Redesigning a nanobody against a Natrinema DUF7344 domain

The surface covered by this nanobody was mostly helical, with exposed aromatic and small side chains bordered by charged ones. It belongs to a DUF7344 domain-containing protein from Natrinema. All structures and binding effects described here were computed, and none was measured.

Target sequence: MAQTRQATLETDTVFTILSNTTHRSLLWYLSAVERATVRELAGHLAPSNDDGSDSRLESHQSALVALTHDHLPRLAAYGVVDYDRSADDVTIGPNFDEVKPFLTQFEDVEIDSVE

Starting nanobody: QVQLVESGGGLVQAGGSLRLSCGASGTTSIFLAMGWYRQASGKQRELVASILDDGRTNYADSVKGRFTISRDNAKNTVYLQMNSLKPEDTAVYYCKAQDEPGGIYGEYWGQGTQVTVSS

Computed backbone of the complex, before any changes:
Amino acid sequence: MAQTRQATLETDTVFTILSNTTHRSLLWYLSAVERATVRELAGHLAPSNDDGSDSRLESHQSALVALTHDHLPRLAAYGVVDYDRSADDVTIGPNFDEVKPFLTQFEDVEIDSVE
Amino acid sequence: QVQLVESGGGLVQAGGSLRLSCGASGTTSIFLAMGWYRQASGKQRELVASILDDGRTNYADSVKGRFTISRDNAKNTVYLQMNSLKPEDTAVYYCKAQDEPGGIYGEYWGQGTQVTVSS
Repeated sequence: MAQTRQATLETDTVFTILSNTTHRSLLWYLSAVERATVRELAGHLAPSNDDGSDSRLESHQSALVALTHDHLPRLAAYGVVDYDRSADDVTIGPNFDEVKPFLTQFEDVEIDSVE
Repeated sequence: QVQLVESGGGLVQAGGSLRLSCGASGTTSIFLAMGWYRQASGKQRELVASILDDGRTNYADSVKGRFTISRDNAKNTVYLQMNSLKPEDTAVYYCKAQDEPGGIYGEYWGQGTQVTVSS
């Protein structure tokens, strides 16, 4: 007798992943495109808005560093994304579907829990 | 309230073409992404094509070179030009739109339009 699906991620782990606003933005973007380069993801996190601010360029460079050093390796370790460092390529991973349903509800929970 | 309405489906012979349209009403904001999914009878819904607010596009391998997605941000409308149609393309086609992240994570779907490709 086999069960249909076994969750790979604990609920606490999903909330830990989704408590990070950078993770929520990345995963939402990836749900639309399923594949992106790190440069594209960094551009999404630190968008340029035509004002030409130097702080936006620094934010983009900071986003690139944080993505490659922290966020993408961490999400890849959970199987939520597949991160190919040599190709600068990020795709949705095998555990992505375990996280996405909570993402669409997470904003209400986090807002309600603000202290 | 956001509503998505698809049009342009129908019956076409293999090798033929159809153009799907999907208009969004109930918002003036530009969506992060609009796209098309399809669901054949007895199968799961799958991504066909998506297009971001910056114009970047994404296609399923099975439709690359045959389908072209485009959007008109002023009309909040997404289009799918489907050429060289095959019987395997027969499905209900659904329009999807996604809000920008950072507020709510709104995801909206149309009711679907049937595309039938006869051999």

Residues are numbered sequentially along each chain, not by an antibody scheme. At the start, the binder's CDR2 loop lay against the target's Tyr29, Ala32 and Val33, while CDR3 covered the target's Trp28 and reached Leu103. Each candidate was made by changing the current lead, the best binder so far, and was compared with it.

The first candidate changed Leu32 to Tyr and Ala33 to Arg in CDR1. The leucine had only grazed the target's Trp28, Tyr29 and His44, and the alanine its Ala32. Computed binding went down, and the binder could not be placed reliably. A long arginine may have crowded the helix, but the two changes were not separated.

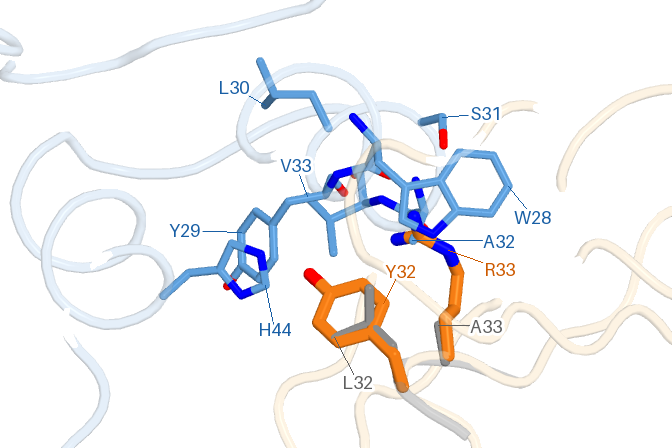
Leu32 to Tyr and Ala33 to Arg, overlaid on the earlier pose near target Trp28, Tyr29 and Ala32, with old side chains gray, new ones orange and target residues blue. These views use one predicted model apiece and draw its polar contacts as dashes; the text counts only contacts that most of the models share.

Next came Leu32 to Ile, at that same light contact, with Tyr105 to Asp in CDR3. The tyrosine had hydrogen-bonded to the target's Arg24 and packed against it, Trp28, Leu103 and Glu107. The pair was predicted to be damaging, and the binding position became uncertain. Aspartate would plausibly be a poor cover for the greasy tryptophan and leucine.

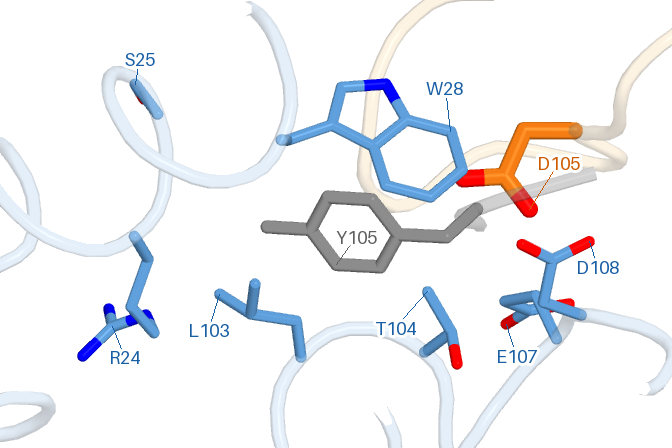
Tyr105 to Asp near target Arg24, Trp28 and Leu103.

In CDR2, Leu52 to Phe replaced a side chain resting on the target's Tyr29 and Val33. Predicted binding was stronger, and this candidate became the current lead. Phenylalanine kept those partners and added the target's Ala32, probably because a broad, flat ring covers this nonpolar patch more fully. Elsewhere, the binder's Tyr37 and Gln98 gained hydrogen bonds to the backbone of target Ser31 and Ala32 respectively, and its Leu47 met Val33.

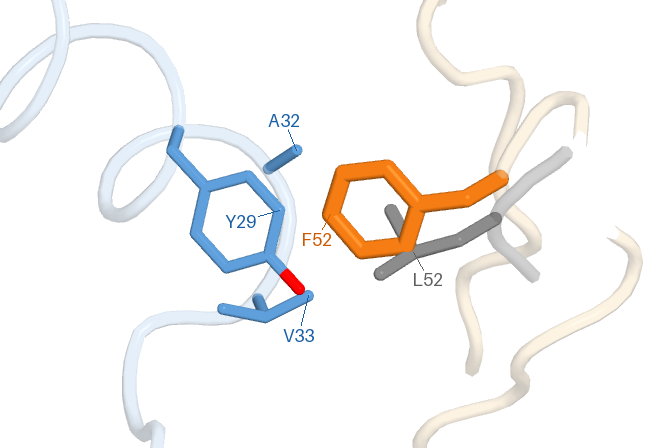
Leu52 to Phe beside target Tyr29, Ala32 and Val33.

Ile104 to Ser shortened a CDR3 residue that lay against the target's Glu107. The change was predicted to be tolerated, with no clear gain, and was not kept. Serine merely brushed the target's Phe106, so the isoleucine's contact with a charged loop residue had apparently contributed little.

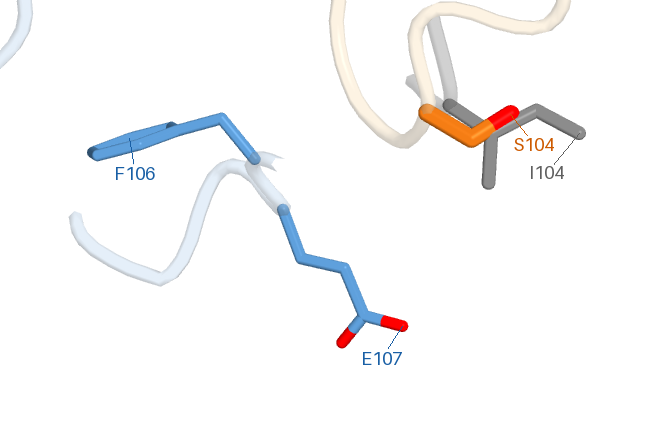
Ile104 to Ser near target Phe106 and Glu107.

Another CDR3 candidate, Pro101 to Thr, replaced a ring that packed on the target's Trp28. Computed binding was essentially unchanged, and the lead stood. Threonine found no lasting partner, and the binder's Tyr105 left the target's Phe106. However, the binder's Glu100 moved onto Trp28, perhaps making up for the proline.

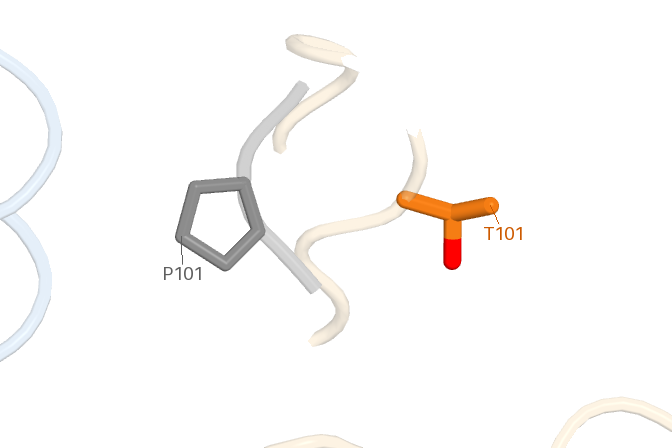
Pro101 to Thr, with the old binder overlaid on the new pose and no target residue close enough to draw.

Pro101 to Thr was then combined with Gly106 to Arg, at a position just within reach of the target's Trp28. The predicted effect was neutral, and neither change was kept. Arginine touched the tryptophan as lightly as glycine had, and the other shifts matched those with threonine alone. There seemed to be room for a long side chain here, but little for it to do.

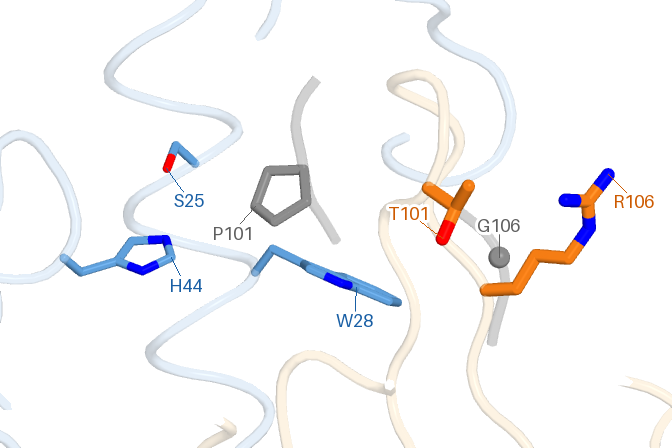
Gly106 to Arg and Pro101 to Thr near target Ser25, Trp28 and His44.

The following candidate paired Phe52 to Tyr with Tyr105 to Asp. Phe52 had covered the target's Tyr29, Ala32 and Val33. Tyr105 had packed on its Arg24, Trp28, Leu103, Phe106 and Asp108, hydrogen-bonding to the arginine and aspartate. Computed binding fell sharply, with no dependable structure. A hydroxyl on a nonpolar patch could be costly, as could a negative charge near the target's Asp108.

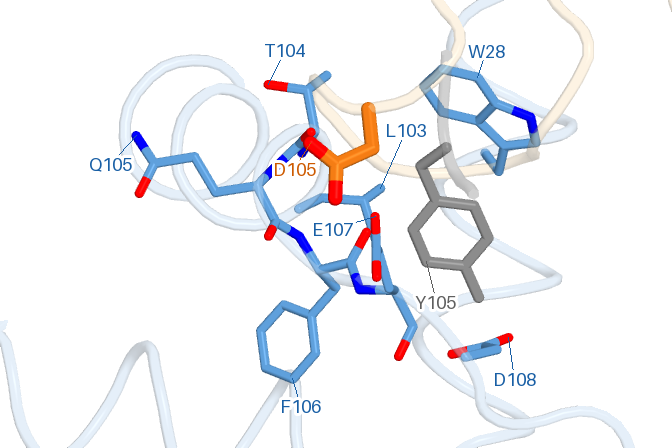
Tyr105 to Asp, overlaid on the earlier pose near target Trp28, Leu103 and Asp108.

Arg56 to Tyr and Asn58 to Tyr altered CDR2, where the arginine hydrogen-bonded to the target's Tyr29 and the asparagine rested on its Val33. The predicted effect was strongly negative. The complex was too uncertain to read, although two new rings may simply have been too bulky for this edge.

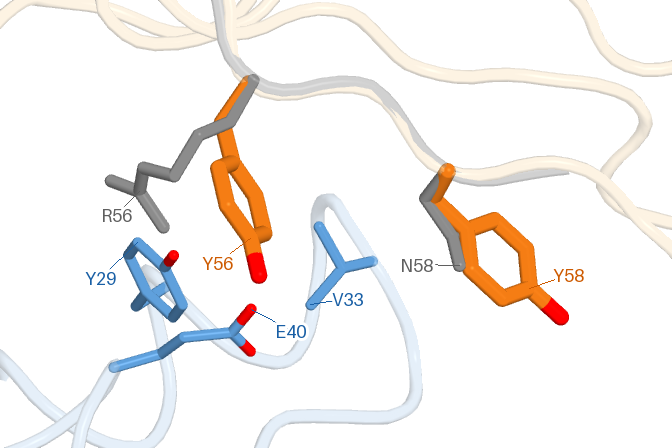
Arg56 to Tyr and Asn58 to Tyr, overlaid on the earlier pose near target Tyr29, Val33 and Glu40.

Phe52 to Asn and Tyr105 to Phe revisited the rings covering the target's Tyr29, Ala32 and Val33 and its Trp28 and Leu103. Predicted binding was weaker, and no trustworthy arrangement emerged. Small, polar asparagine would cover less nonpolar surface, while phenylalanine lacks the hydroxyl for hydrogen bonding. Either could have been responsible.

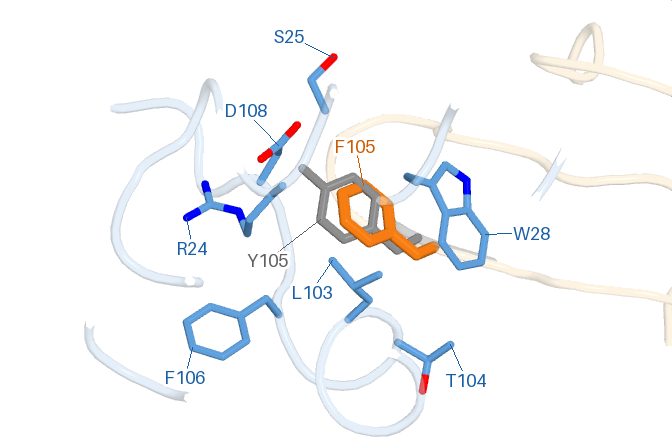
Tyr105 to Phe near target Arg24, Trp28, Leu103 and Asp108.

Leu32 to Tyr was next joined with Gly106 to Arg. Both old residues had skimmed the target's Trp28, and the leucine also its His44. Computed binding went up greatly, making this the current lead, with Phe52 retained. Tyr32 packed against both of those target rings, while Arg106 lightly touched the target's Trp28, Thr104 and Glu107. The binder's Glu100 packed on and hydrogen-bonded to Trp28 as its Asp99 and Pro101 let go, and its Gln98 traded a hydrogen bond to target Ser31 for packing. Aromatic packing is a plausible explanation, but neither change was tested alone.

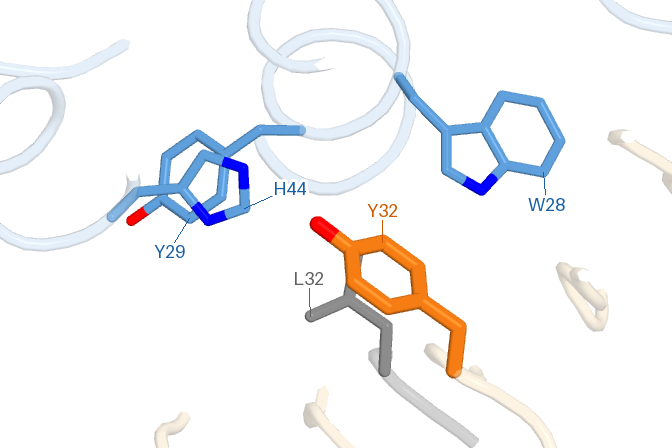
Leu32 to Tyr beside target Trp28, Tyr29 and His44.

From this lead, Tyr32 to Val removed the ring from the target's Trp28 and His44. It came with Lys96 to Leu in CDR3, where the lysine hydrogen-bonded to the backbone of target Ser31 while sitting near the like-charged target Lys100. The combination was predicted to be severely damaging, and the binder had no well-defined position. Leucine would relieve any repulsion but cannot form that hydrogen bond, which may have mattered more.

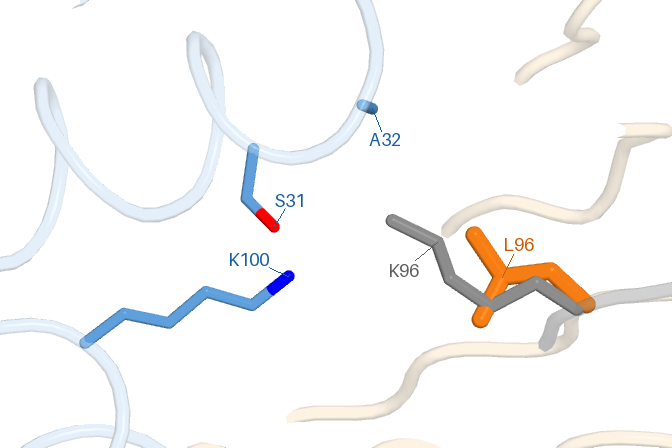
Lys96 to Leu, overlaid on the earlier pose near target Ser31, Ala32 and Lys100.

Tyr32 to Leu, again at the contact with target Trp28 and His44, was tried with Asn58 to Arg, which replaced a residue lying on target Val33. Predicted binding was much weaker, with no reliable complex. Returning to leucine may have undone the previous gain, and arginine may have been too long or too near the target's Arg35.

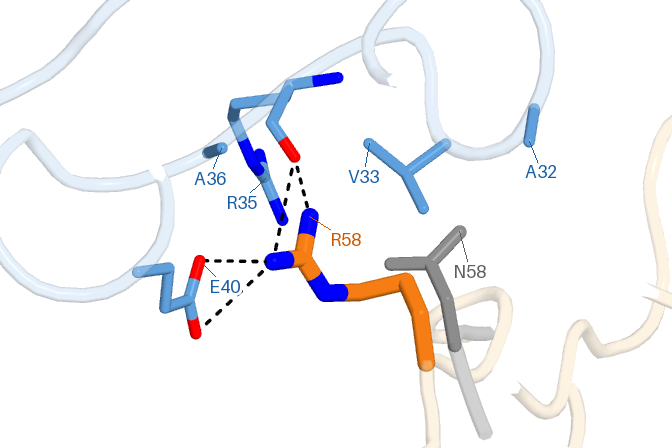
Asn58 to Arg near target Val33, Arg35 and Glu40.

Asn58 to Ile and Tyr105 to Ile followed. The asparagine had touched the target's Val33, and the tyrosine now spanned its Arg24, Trp28 and Leu103. Computed binding dropped steeply, and the contacts could not be established. Isoleucine is hydrophobic, but it branches close to the backbone and probably could not match a ring's reach.

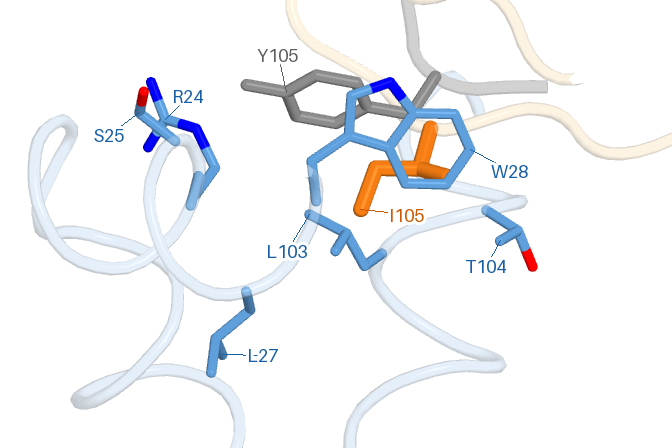
Tyr105 to Ile, overlaid on the earlier pose near target Arg24, Trp28 and Leu103.

Another candidate combined Tyr32 to Leu, beside target Trp28 and His44, with Ser50 to His in CDR2. The serine had hydrogen-bonded to the backbone of target Ala32. The predicted effect was heavily negative, leaving the binding position unresolved. Histidine may not fit where a small hydroxyl approaches the helix so closely, though the lost tyrosine clouds that reading.

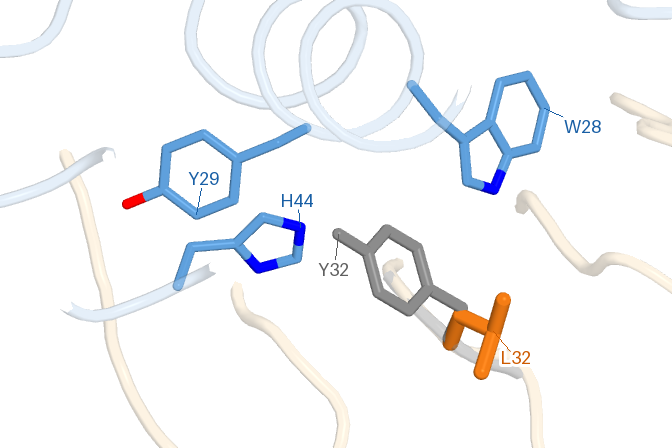
Tyr32 to Leu, overlaid on the earlier pose near target Trp28, Tyr29 and His44.

Gln98 to His and Tyr105 to Leu both altered CDR3. Glutamine had packed on the target's Trp28, Ser31 and Ala32 and hydrogen-bonded to the backbone of Trp28 and Ala32. Tyrosine had covered its Arg24, Trp28 and Leu103. Predicted binding was far weaker. His98 kept the packing but lost the hydrogen bonds, Leu105 no longer reached Arg24, and the binder's Glu100 stopped packing on Trp28. Preserving much of the packing was apparently insufficient, and the missing backbone bonds are a likely contributor.

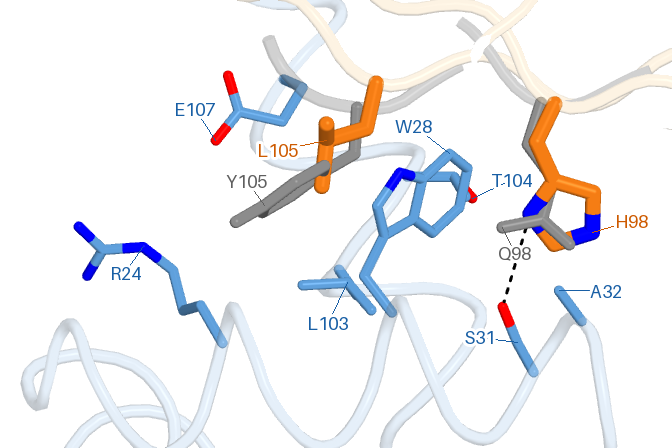
Tyr105 to Leu and Gln98 to His near target Arg24, Trp28, Ser31, Ala32 and Leu103.

Arg56 to Tyr was then made alone, at a residue that by now only grazed the target's Tyr29. Computed binding went down. Yet tyrosine packed on and hydrogen-bonded to the target's Glu40, and the binder's Asn58 gained a bond to the backbone of target Val33. These contacts do not explain the decline.

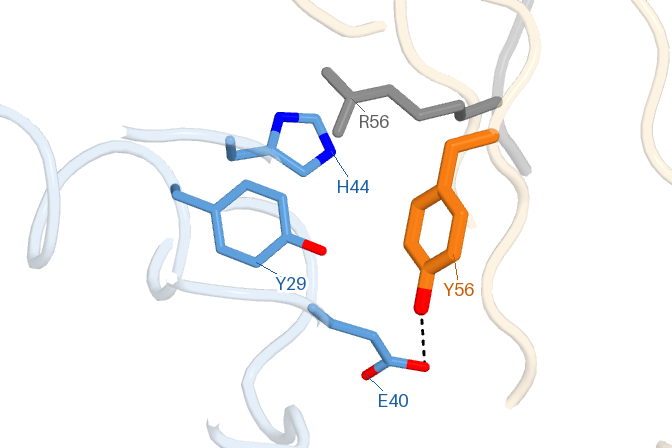
Arg56 to Tyr near target Tyr29, Glu40 and His44.

Tyr32 to Gly removed the side chain lying on target Trp28 and His44, while Gly103 to Lys added one at a CDR3 position with no stable target contact. The pair was predicted to be advantageous and became the current lead. Gly32 barely reached Trp28, and Lys103 found no steady partner. Instead, the binder's Ala33 and Phe52 packed on Trp28, and its Asp99 regained a backbone hydrogen bond there. Its Glu100 left the tryptophan, and its Tyr105 left the target's Arg24. Glycine may have let neighboring residues settle closer, although an indirect contribution from lysine cannot be excluded.

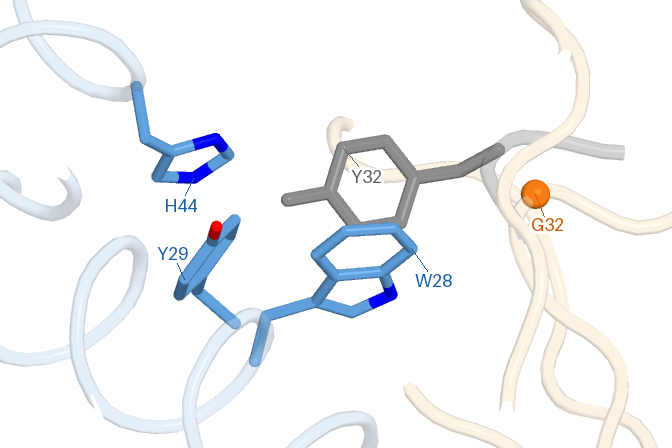
Tyr32 to Gly near target Trp28, Tyr29 and His44.

Lys96 to Met replaced the residue still hydrogen-bonded to the backbone of target Ser31 and close to target Lys100. This single change was predicted to be highly damaging, and no credible placement was found. Methionine has a similar shape to lysine but no amino group. Together with the leucine candidate, this suggests that the polar tip was worth more than any repulsion cost.

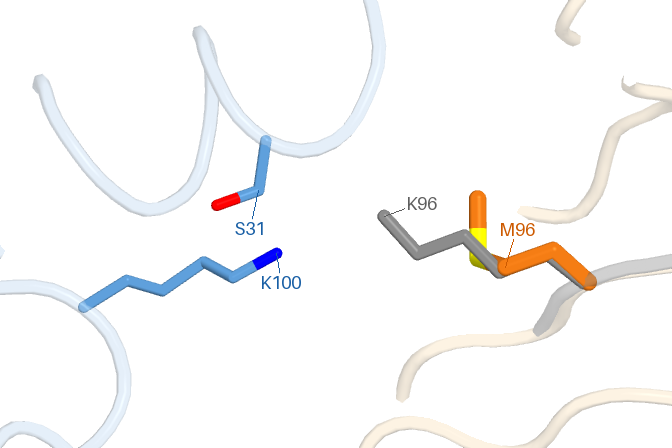
Lys96 to Met, overlaid on the earlier pose near target Ser31 and Lys100.

The best design overall therefore carried Leu32 to Gly, Leu52 to Phe, Gly103 to Lys and Gly106 to Arg. Its predicted binding was much stronger than that of the starting nanobody, with moderate confidence in the modelled interface.

Final nanobody: QVQLVESGGGLVQAGGSLRLSCGASGTTSIFGAMGWYRQASGKQRELVASIFDDGRTNYADSVKGRFTISRDNAKNTVYLQMNSLKPEDTAVYYCKAQDEPGKIYREYWGQGTQVTVSS

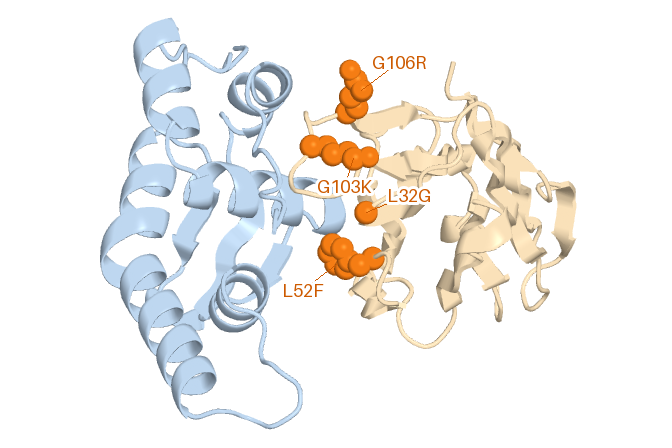
The whole final complex, with the target pale blue, the binder pale orange and side chains that differ from the start as orange spheres.

The predictions favor a binder that covers the target's helix from Trp28 to Val33 with nonpolar surface while hydrogen-bonding to its backbone. On the binder, they favor phenylalanine at 52 over that patch and tyrosine at 105 against the target's Trp28 and Leu103. Every candidate replacing Tyr105 fared worse, though each had a second change. They also favor compact Ser50 and Asn58, and polar tips on Gln98 and Lys96, with the clearest evidence for the lysine. Around these, framework Tyr37 bonded to the backbone of target Ser31, framework Leu47 packed on target Val33 and Glu34, and the binder's Glu107 formed a salt bridge with target Lys100.

Binder positions 101 and 104 appeared forgiving, and position 32 had no simple size rule, since both tyrosine and glycine featured in improved leads. The predictions argue against a nonpolar residue at 96 or tyrosine at 56 and, less directly, against added bulk at 33, 50 or 58 and more polar residues at 52.